# Mutating a minibinder against a bacterial STAS protein

The target was the sulfate transporter/antisigma-factor antagonist STAS from Gordonia bronchialis, possibly a single domain of it. Its binding site combined charged and nonpolar residues on loops and helices.

Target sequence: MTASKPYCLQRFSGEIDMRNTIDFAAVLDRILVEPHDRIVIDMTCVDFAGTSALTVLTQFCAAATESSTRVVVACGRAVARPIEACGLGPIETYDSVDAAIRAISTP

Starting binder, 87 residues: MTLKELKELEKEILEADEKEAEKLLKKFKKEIIEVLEEIRKKGEVSEEDAEAIKEIEKFLVNNLPDEKDNDELIKALYAAGVKLENQ

In silico complex, binder last:
């Protein structure tokens, strides 16, 4: 009998800028405190991610890697393009939540 | 350029035909460079400057083709955002 591997799903929406980056970071920190092997960050409804948000996301992904936790990020252009343009990462991105879930569900 | 004027130019670009949009985009990119230069000269970033940078970043990311020149501009604007955080 084969079952899907468990994952933590966390969604964000709207704009993430200097005004609310502390709240964004606090949510991510809370996820890292819990014992997760696999995390899906859904940012497909995020319309803007400023420098502070991308810095926090990058630090989160690095911290997860140090703990042998796999993080995948589902996102649209608002997040993916500045990640690529600024050379941030490594950050494993997918263009839909379904694609991200499929990726993290396979060995 | 004010935030209002910036939003008006963005709307004109989106509504224009290909020829007019190309002209307006050249103007838009020139204005971005002037905003960044003004910020560099002041050494400080006002709340209005921060809102203008954010609006420009949103427009470029969502509406311009994935080309090297456009990505370099996006990178420069995000670097300006780092200075805001260190202010």
């Amino acid at each position: 009998m084969t079952a899907s591997k468990p994952y933590c799903l966390q969604r964000f929406s709207g704009e993430i800028d200097m005004r609310n980056t502390i709240d964004f970071a606090a949510v991510l920190d809370r996820i890292l405190v819990e014992p997760h092997d696999r995390i899906v960050i859904d940012m497909t409804c995020v319309d803007f991610a400023g420098t502070s948000a991308l810095t926090v996301l990058t630090q989160f992904c690095a911290a997860a890697t140090e703990s042998s936790t796999r993080v995948v990020v589902a996102c649209g252009r608002a997040v993916a393009r500045p990640i690529e343009a600024c050379g941030l990462g490594p950050i494993e991105t997918y263009d839909s939540v379904d694609a991200a879930i499929r990726a993290i569900s396979t060995p | 350029m004010t935030l209002k004027e910036l939003k008006e130019l963005e709307k004109e670009i989106l509504e224009a035909d290909e020829k007019e949009a190309e002209k307006l985009l050249k103007k838009f990119k020139k204005e971005i460079i002037e905003v960044l230069e003004e910020i560099r000269k002041k050494g400080e970033v006002s709340e209005e400057d921060a809102e203008a940078i954010k609006e420009i970043e949103k427009f470029l990311v969502n509406n311009l083709p994935d080309e090297k020149d456009n990505d370099e501009l996006i990178k420069a604007l995000y670097a300006a955002g780092v200075k805001l955080e260190n202010q």

The binder's helix 3 ran from the target's E15, D17, R19 and F48 toward its R77 and R81. A loop then led into helix 4, which lay against the target's T51, A85 and C86.

All structures here were modeled, so every binding effect is a prediction, not a measurement. Each step mutated the template, meaning the best binder so far.

## 1. K54I and N63W

After K54I and N63W, the binder was predicted to hold the target more loosely than the template. In helix 3, K54 had formed salt bridges with the target's E15 and D17, whereas isoleucine offered only nonpolar contact with the target's M18 and F48. Position 63 stayed off the interface, though neither mutation was tested alone.

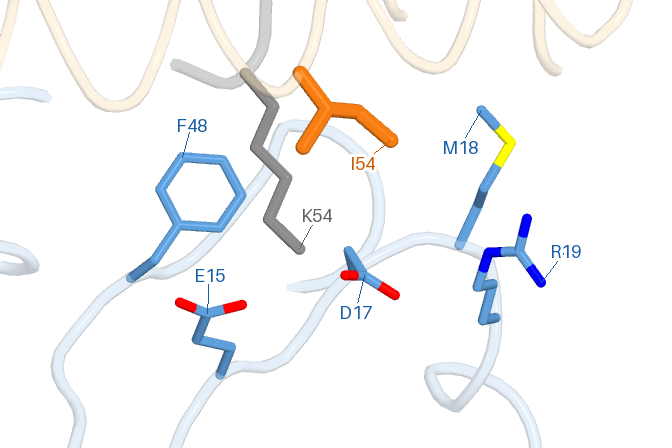
K54I near the target's E15, D17, M18 and F48, with the old side chain gray, the new one orange and target residues blue. These views use one predicted model apiece and draw its polar contacts as dashes; the discussion ignores those that don't recur across predictions.

## 2. D71V and I74L

D71V and I74L, both in helix 4, gave weaker predicted binding. Valine could not replace aspartate's salt bridge to the target's R81, and leucine left the target's R81 and A85 for C86. The whole binder shifted, losing backbone hydrogen bonds to the target's R77 and R81.

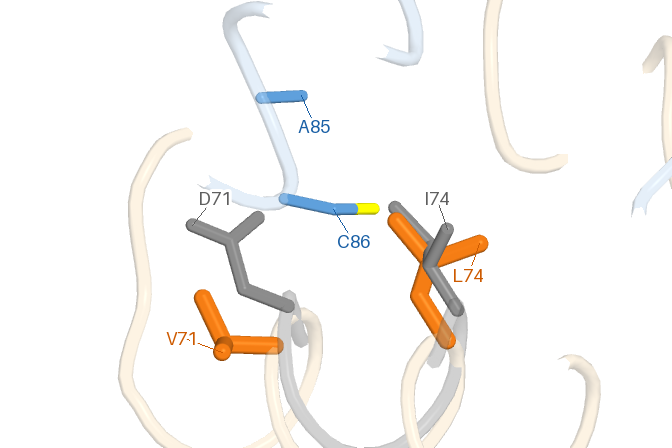
D71V and I74L near the target's A85 and C86, with the old binder laid onto the new pose.

## 3. K58R

Our model estimated that K58R left binding essentially unchanged. Arginine kept lysine's salt bridge to the target's E15 and its packing against F48, suggesting that either long, positive side chain suited this spot. The template was kept.

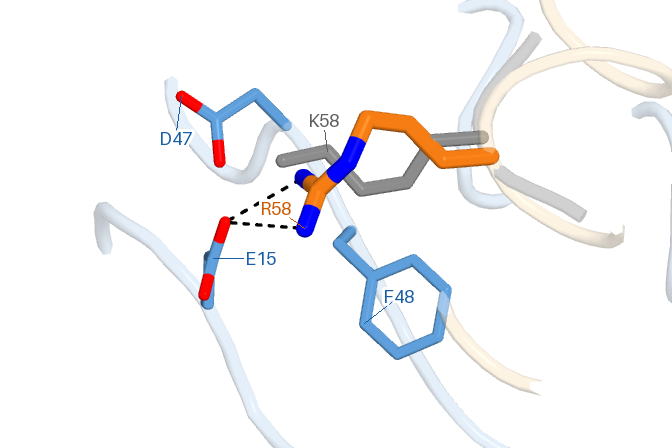
K58R beside the target's E15, D47 and F48.

## 4. E51D and Y78H

Given E51D and Y78H, the variant was expected to roughly equal the template, and it was not adopted. Aspartate still paired with the target's R19. Histidine gave up tyrosine's packing against the target's G50, L54 and P82 but added a hydrogen bond to T51, perhaps in compensation.

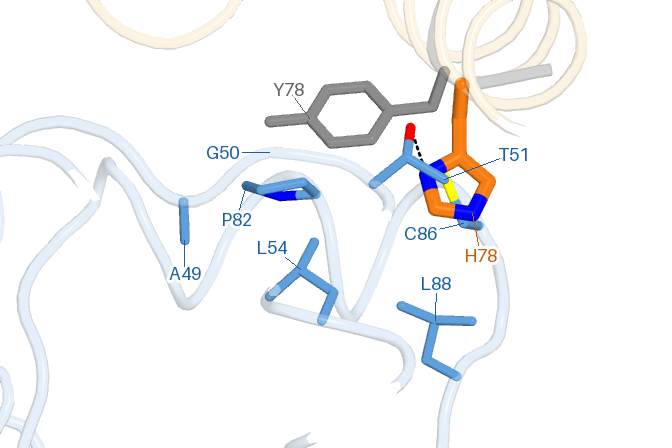
Y78H among the target's G50, T51, L54, P82 and C86.

## 5. L60W and L84I

With L60W and L84I, the modeled binding became looser. The binder's L60 and V61 had both hydrogen-bonded through their backbones to the target's R81. Those bonds disappeared, possibly because bulky tryptophan disturbed the end of helix 3. Position 84 lost only a glancing contact with the target's M18.

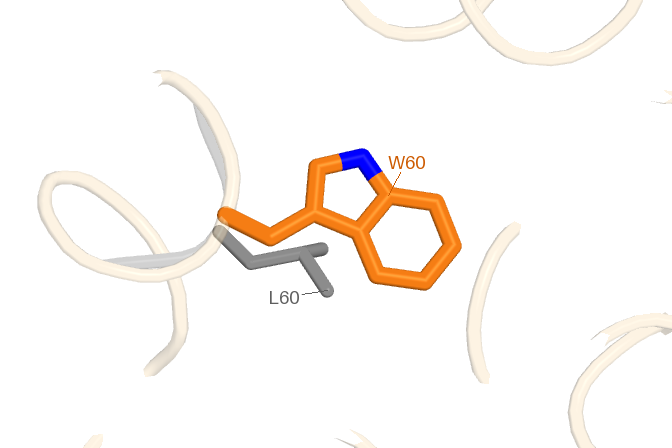
L60W, with no target residue close enough to draw.

## 6. E51R and I74P

After E51R and I74P, the predicted grip was far weaker, and the binder could not be placed reliably. Either mutation could have been responsible. Arginine put a positive charge where glutamate had paired with the target's R19, and proline, a helix breaker, replaced a residue resting against the target's R81 and A85.

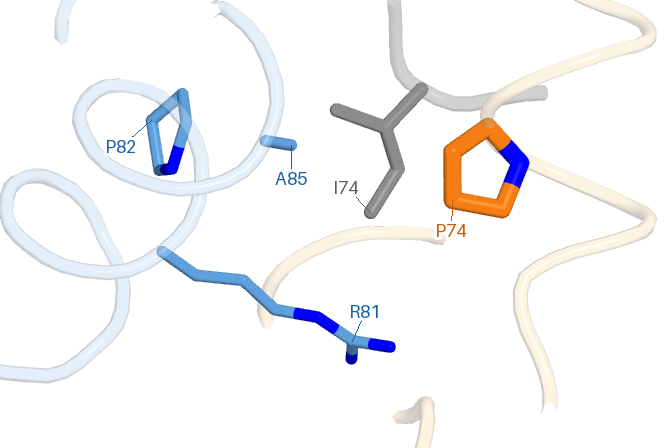
I74P near the target's R81, P82 and A85, with the variant laid onto the earlier pose.

## 7. E57Q and D71E

E57Q and D71E improved predicted binding, and this variant became the template. Glutamine still lay against the target's F48, and the longer glutamate kept the salt bridge to the target's R81 while losing contact with A85. These contacts did not explain the gain, and neither mutation could be credited alone.

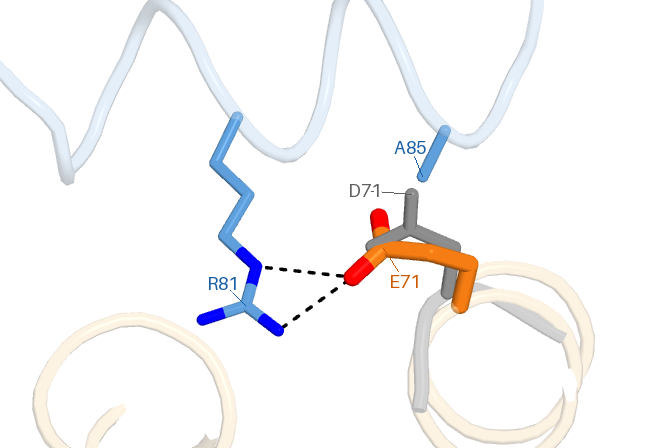
D71E beside the target's R81 and A85.

## 8. K75H

The model estimated that K75H made little difference. In helix 4, histidine leaned on the target's C86 as lysine had, so that contact apparently needed no firm positive charge. The template retained K75.

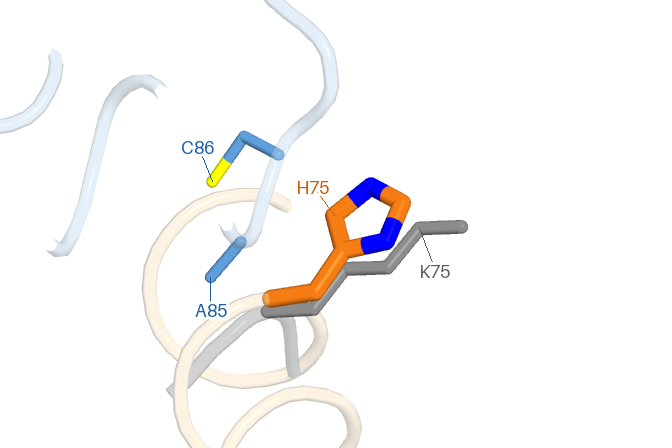
K75H beside the target's A85 and C86.

## 9. Q57A, G81R and E85T

Given Q57A, G81R and E85T, the variant was expected to match the template, which stayed in place. Alanine only grazed the target's F48, the new arginine found no lasting partner, and threonine lost glutamate's contacts with the target's T51 and S52. Those contacts may have contributed little.

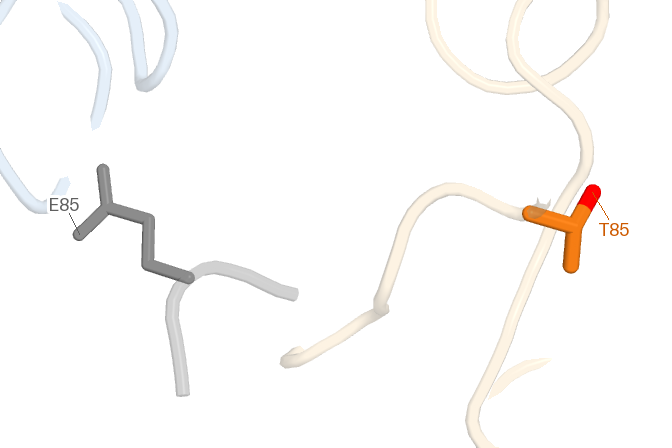
E85T, with the old binder laid onto the new pose and no target residue close enough to draw.

## 10. E51K and Q57E

With E51K and Q57E, the binder was modeled as binding more loosely. Lysine could not pair with the target's positive R19, a plausible cost. The restored glutamate at 57 also drew back from the target's F48.

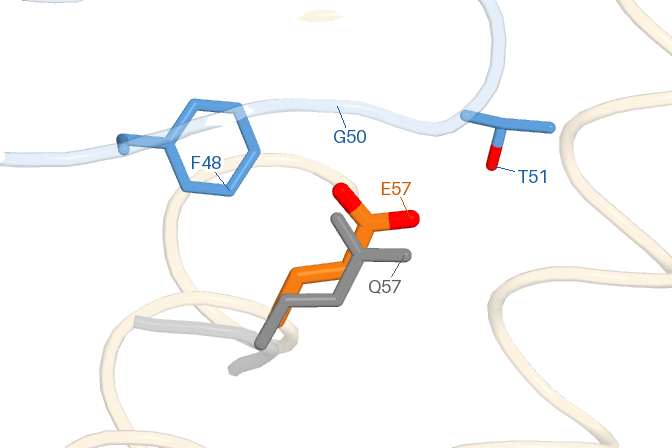
Q57E near the target's F48, G50 and T51.

## 11. E51T and K58L

After E51T and K58L, the binder was predicted to hold on far more loosely. These neutral side chains removed helix 3's salt bridge to the target's R19 and one to its E15. Leucine still touched the target's F48, but packing apparently could not replace charge pairing.

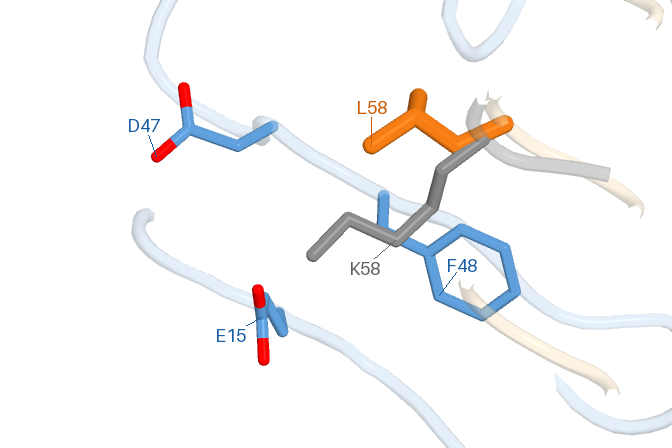
K58L beside the target's E15, D47 and F48.

## 12. K54S, L64K and E85L

K54S, L64K and E85L gave much weaker predicted binding, with no dependable model of the complex. They altered helix 3's contact with the target's E15 and D17, the loop beside its R81, and helix 4's contact with its S52. Their effects could not be separated.

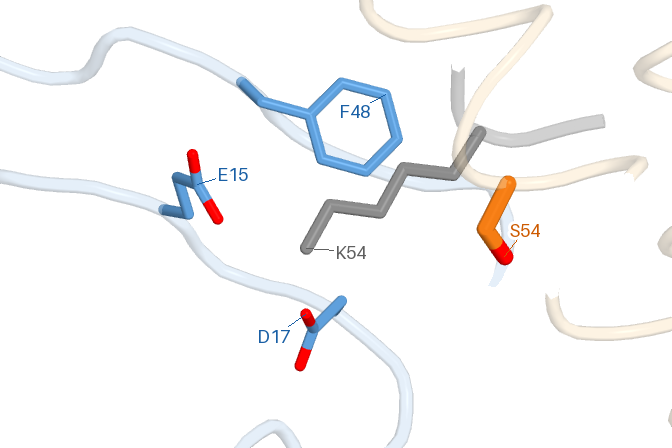
K54S near the target's E15, D17 and F48.

## 13. E51D, Q57R and P65I

Our model estimated that E51D, Q57R and P65I greatly diminished binding, and it left the binder's position uncertain. The mutations shortened the partner of the target's R19 and put a charge beside its F48. Removing proline may also have loosened a loop whose backbone bonded to the target's R81.

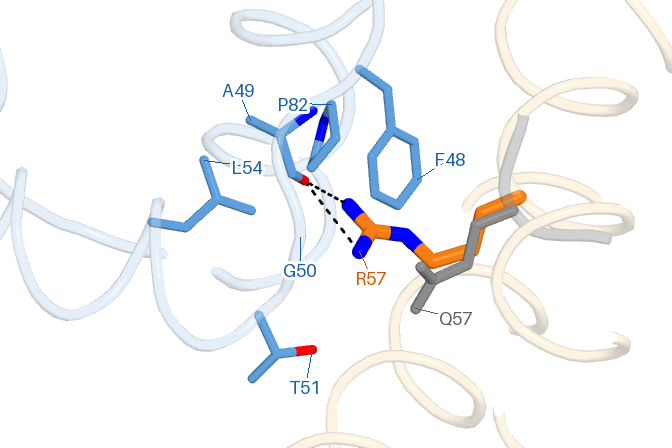
Q57R near the target's F48, G50, T51 and L54.

## 14. V61Y and I74F

Given V61Y and I74F, the variant was expected to fall far short of the template. Valine had nestled against the target's A78, R81 and P82, whereas tyrosine packed only against P82. Phenylalanine kept isoleucine's partners, but the binder's L60 and E71 lost their bonds to the target's R81. The rings may have crowded that arginine.

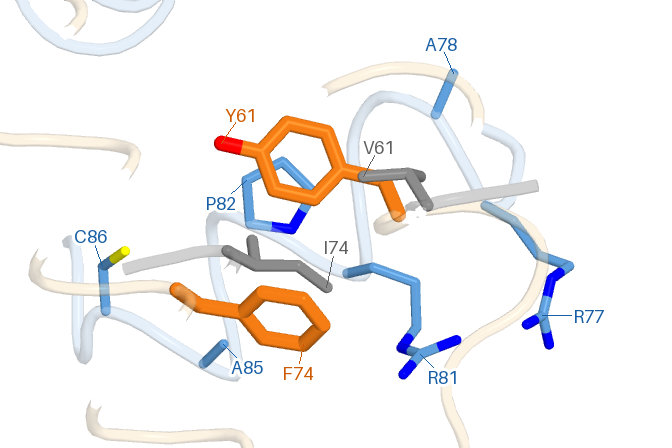
V61Y and I74F near the target's A78, R81, P82 and A85.

## 15. Q57M and L64F

With Q57M and L64F, modeled binding was much looser. Methionine still met the target's F48, and phenylalanine kept the loop's backbone bond to the target's R81. However, that arginine lost its salt bridge with the binder's D66 and its packing with the binder's I74, suggesting that its surroundings had been disturbed.

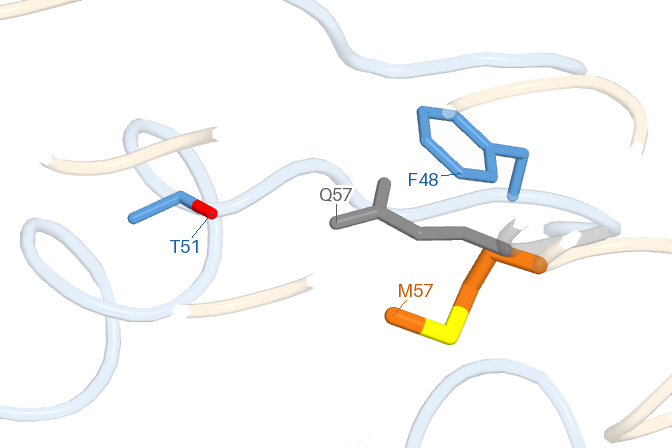
Q57M beside the target's F48 and T51.

## 16. K54E

After K54E, the binder was predicted to hold the target more tightly, making it the new template. Glutamate gave up the salt bridges to the target's E15 and D17 and sat near D17's like charge. However, it hydrogen-bonded to the backbone of the target's M18 and packed against D17, M18 and F48. The binder's Q57 also gained a hydrogen bond to the target's T51. The new fit presumably outweighed the repulsion.

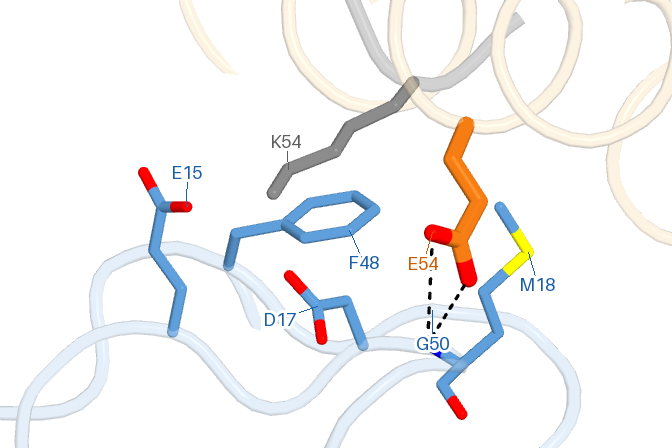
K54E among the target's E15, D17, M18 and F48.

## 17. E12K, E54K and L84V

E12K, E54K and L84V strengthened predicted binding, and all were carried forward. The returning lysine restored salt bridges to the target's E15 and D17, though near its positive R19. The binder's E85 gained hydrogen bonds to the target's T51 and S52.

This reversal alone had gone the other way in step 16, so the gain probably involved position 12 in helix 1 or position 84 in helix 4. Neither touched the target consistently, leaving the mechanism unclear.

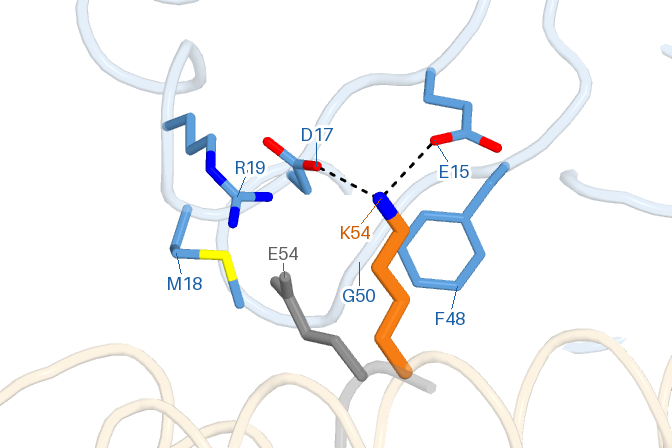
E54K among the target's E15, D17, R19 and F48.

## 18. E51D

The model estimated that E51D sharply diminished binding. The shorter aspartate kept the salt bridge to the target's R19, and although the binder's K75 left the target's C86, the contacts did not explain so large a drop. The same mutation had been tolerated alongside Y78H in step 4, so context seemed to matter.

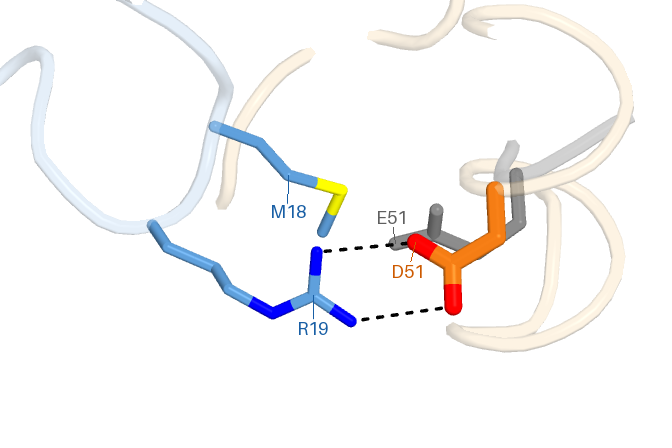
E51D beside the target's M18 and R19.

## 19. I74V and K75R

Given I74V and K75R, the variant was expected to fall far below the template. The smaller valine still touched the target's A85 but no longer reached R81. Arginine kept contact with the target's C86 and added a hydrogen bond to A85's backbone. Lost packing around the target's R81 was a plausible cause, though not an isolated one.

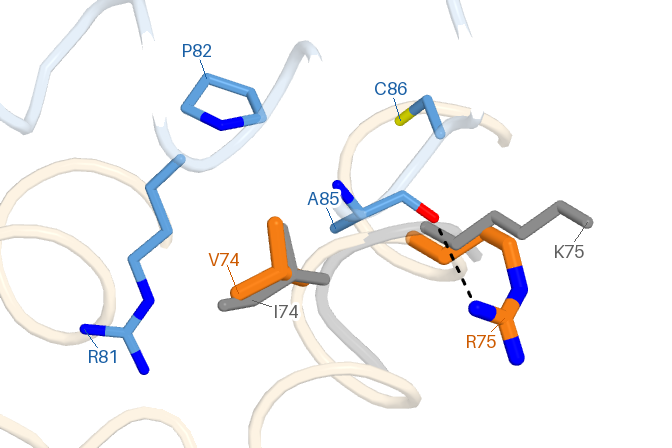
I74V and K75R near the target's R81, A85 and C86.

## The final design

The best design came from step 17. It carried E12K, E57Q, D71E and L84V, and was predicted to bind far better than the starting binder, with a confidently modeled interface.

Final sequence: MTLKELKELEKKILEADEKEAEKLLKKFKKEIIEVLEEIRKKGEVSEEDAEAIKEIQKFLVNNLPDEKDNEELIKALYAAGVKVENQ

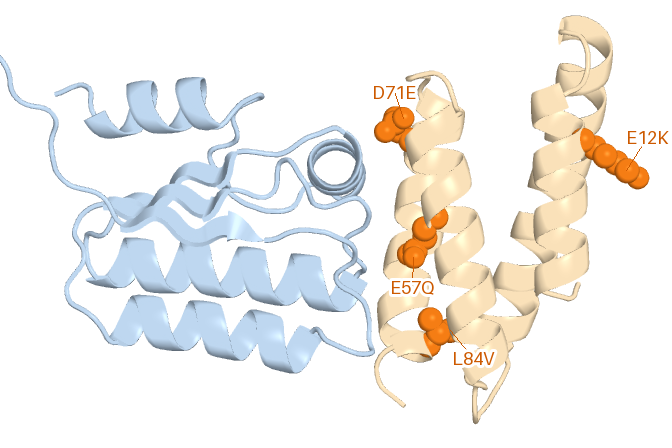
The final complex, with the target pale blue, the binder pale orange and side chains that differ from the start as orange spheres.

## What this target wants from a binder

The predictions favored enclosing the target's R81. The binder did this with backbone hydrogen bonds from L60, V61, L64 and P65, acidic side chains at 66 and 71, and branched nonpolar ones at 61 and 74. Variants with aromatic rings at 60, 61, 64 or 74, or any other replacement tried for I74, fared worse, though always with accompanying mutations.

Along helix 3, the predictions favored glutamate at 51 for the target's R19, lysine or arginine at 58 for its E15, and glutamine at 57 against its F48, with alanine tolerated there. Position 54 worked as lysine or glutamate, through different contacts. In helix 4, Y78 covered the target's L54, P82 and C86, and E85 bonded to its T51 and S52, but both appeared more forgiving.

The changes to avoid, by these predictions, were removing or reversing the charge at 51, shortening that side chain in the final design, neutralizing 58, putting proline in helix 4, and crowding or uncovering the target's R81.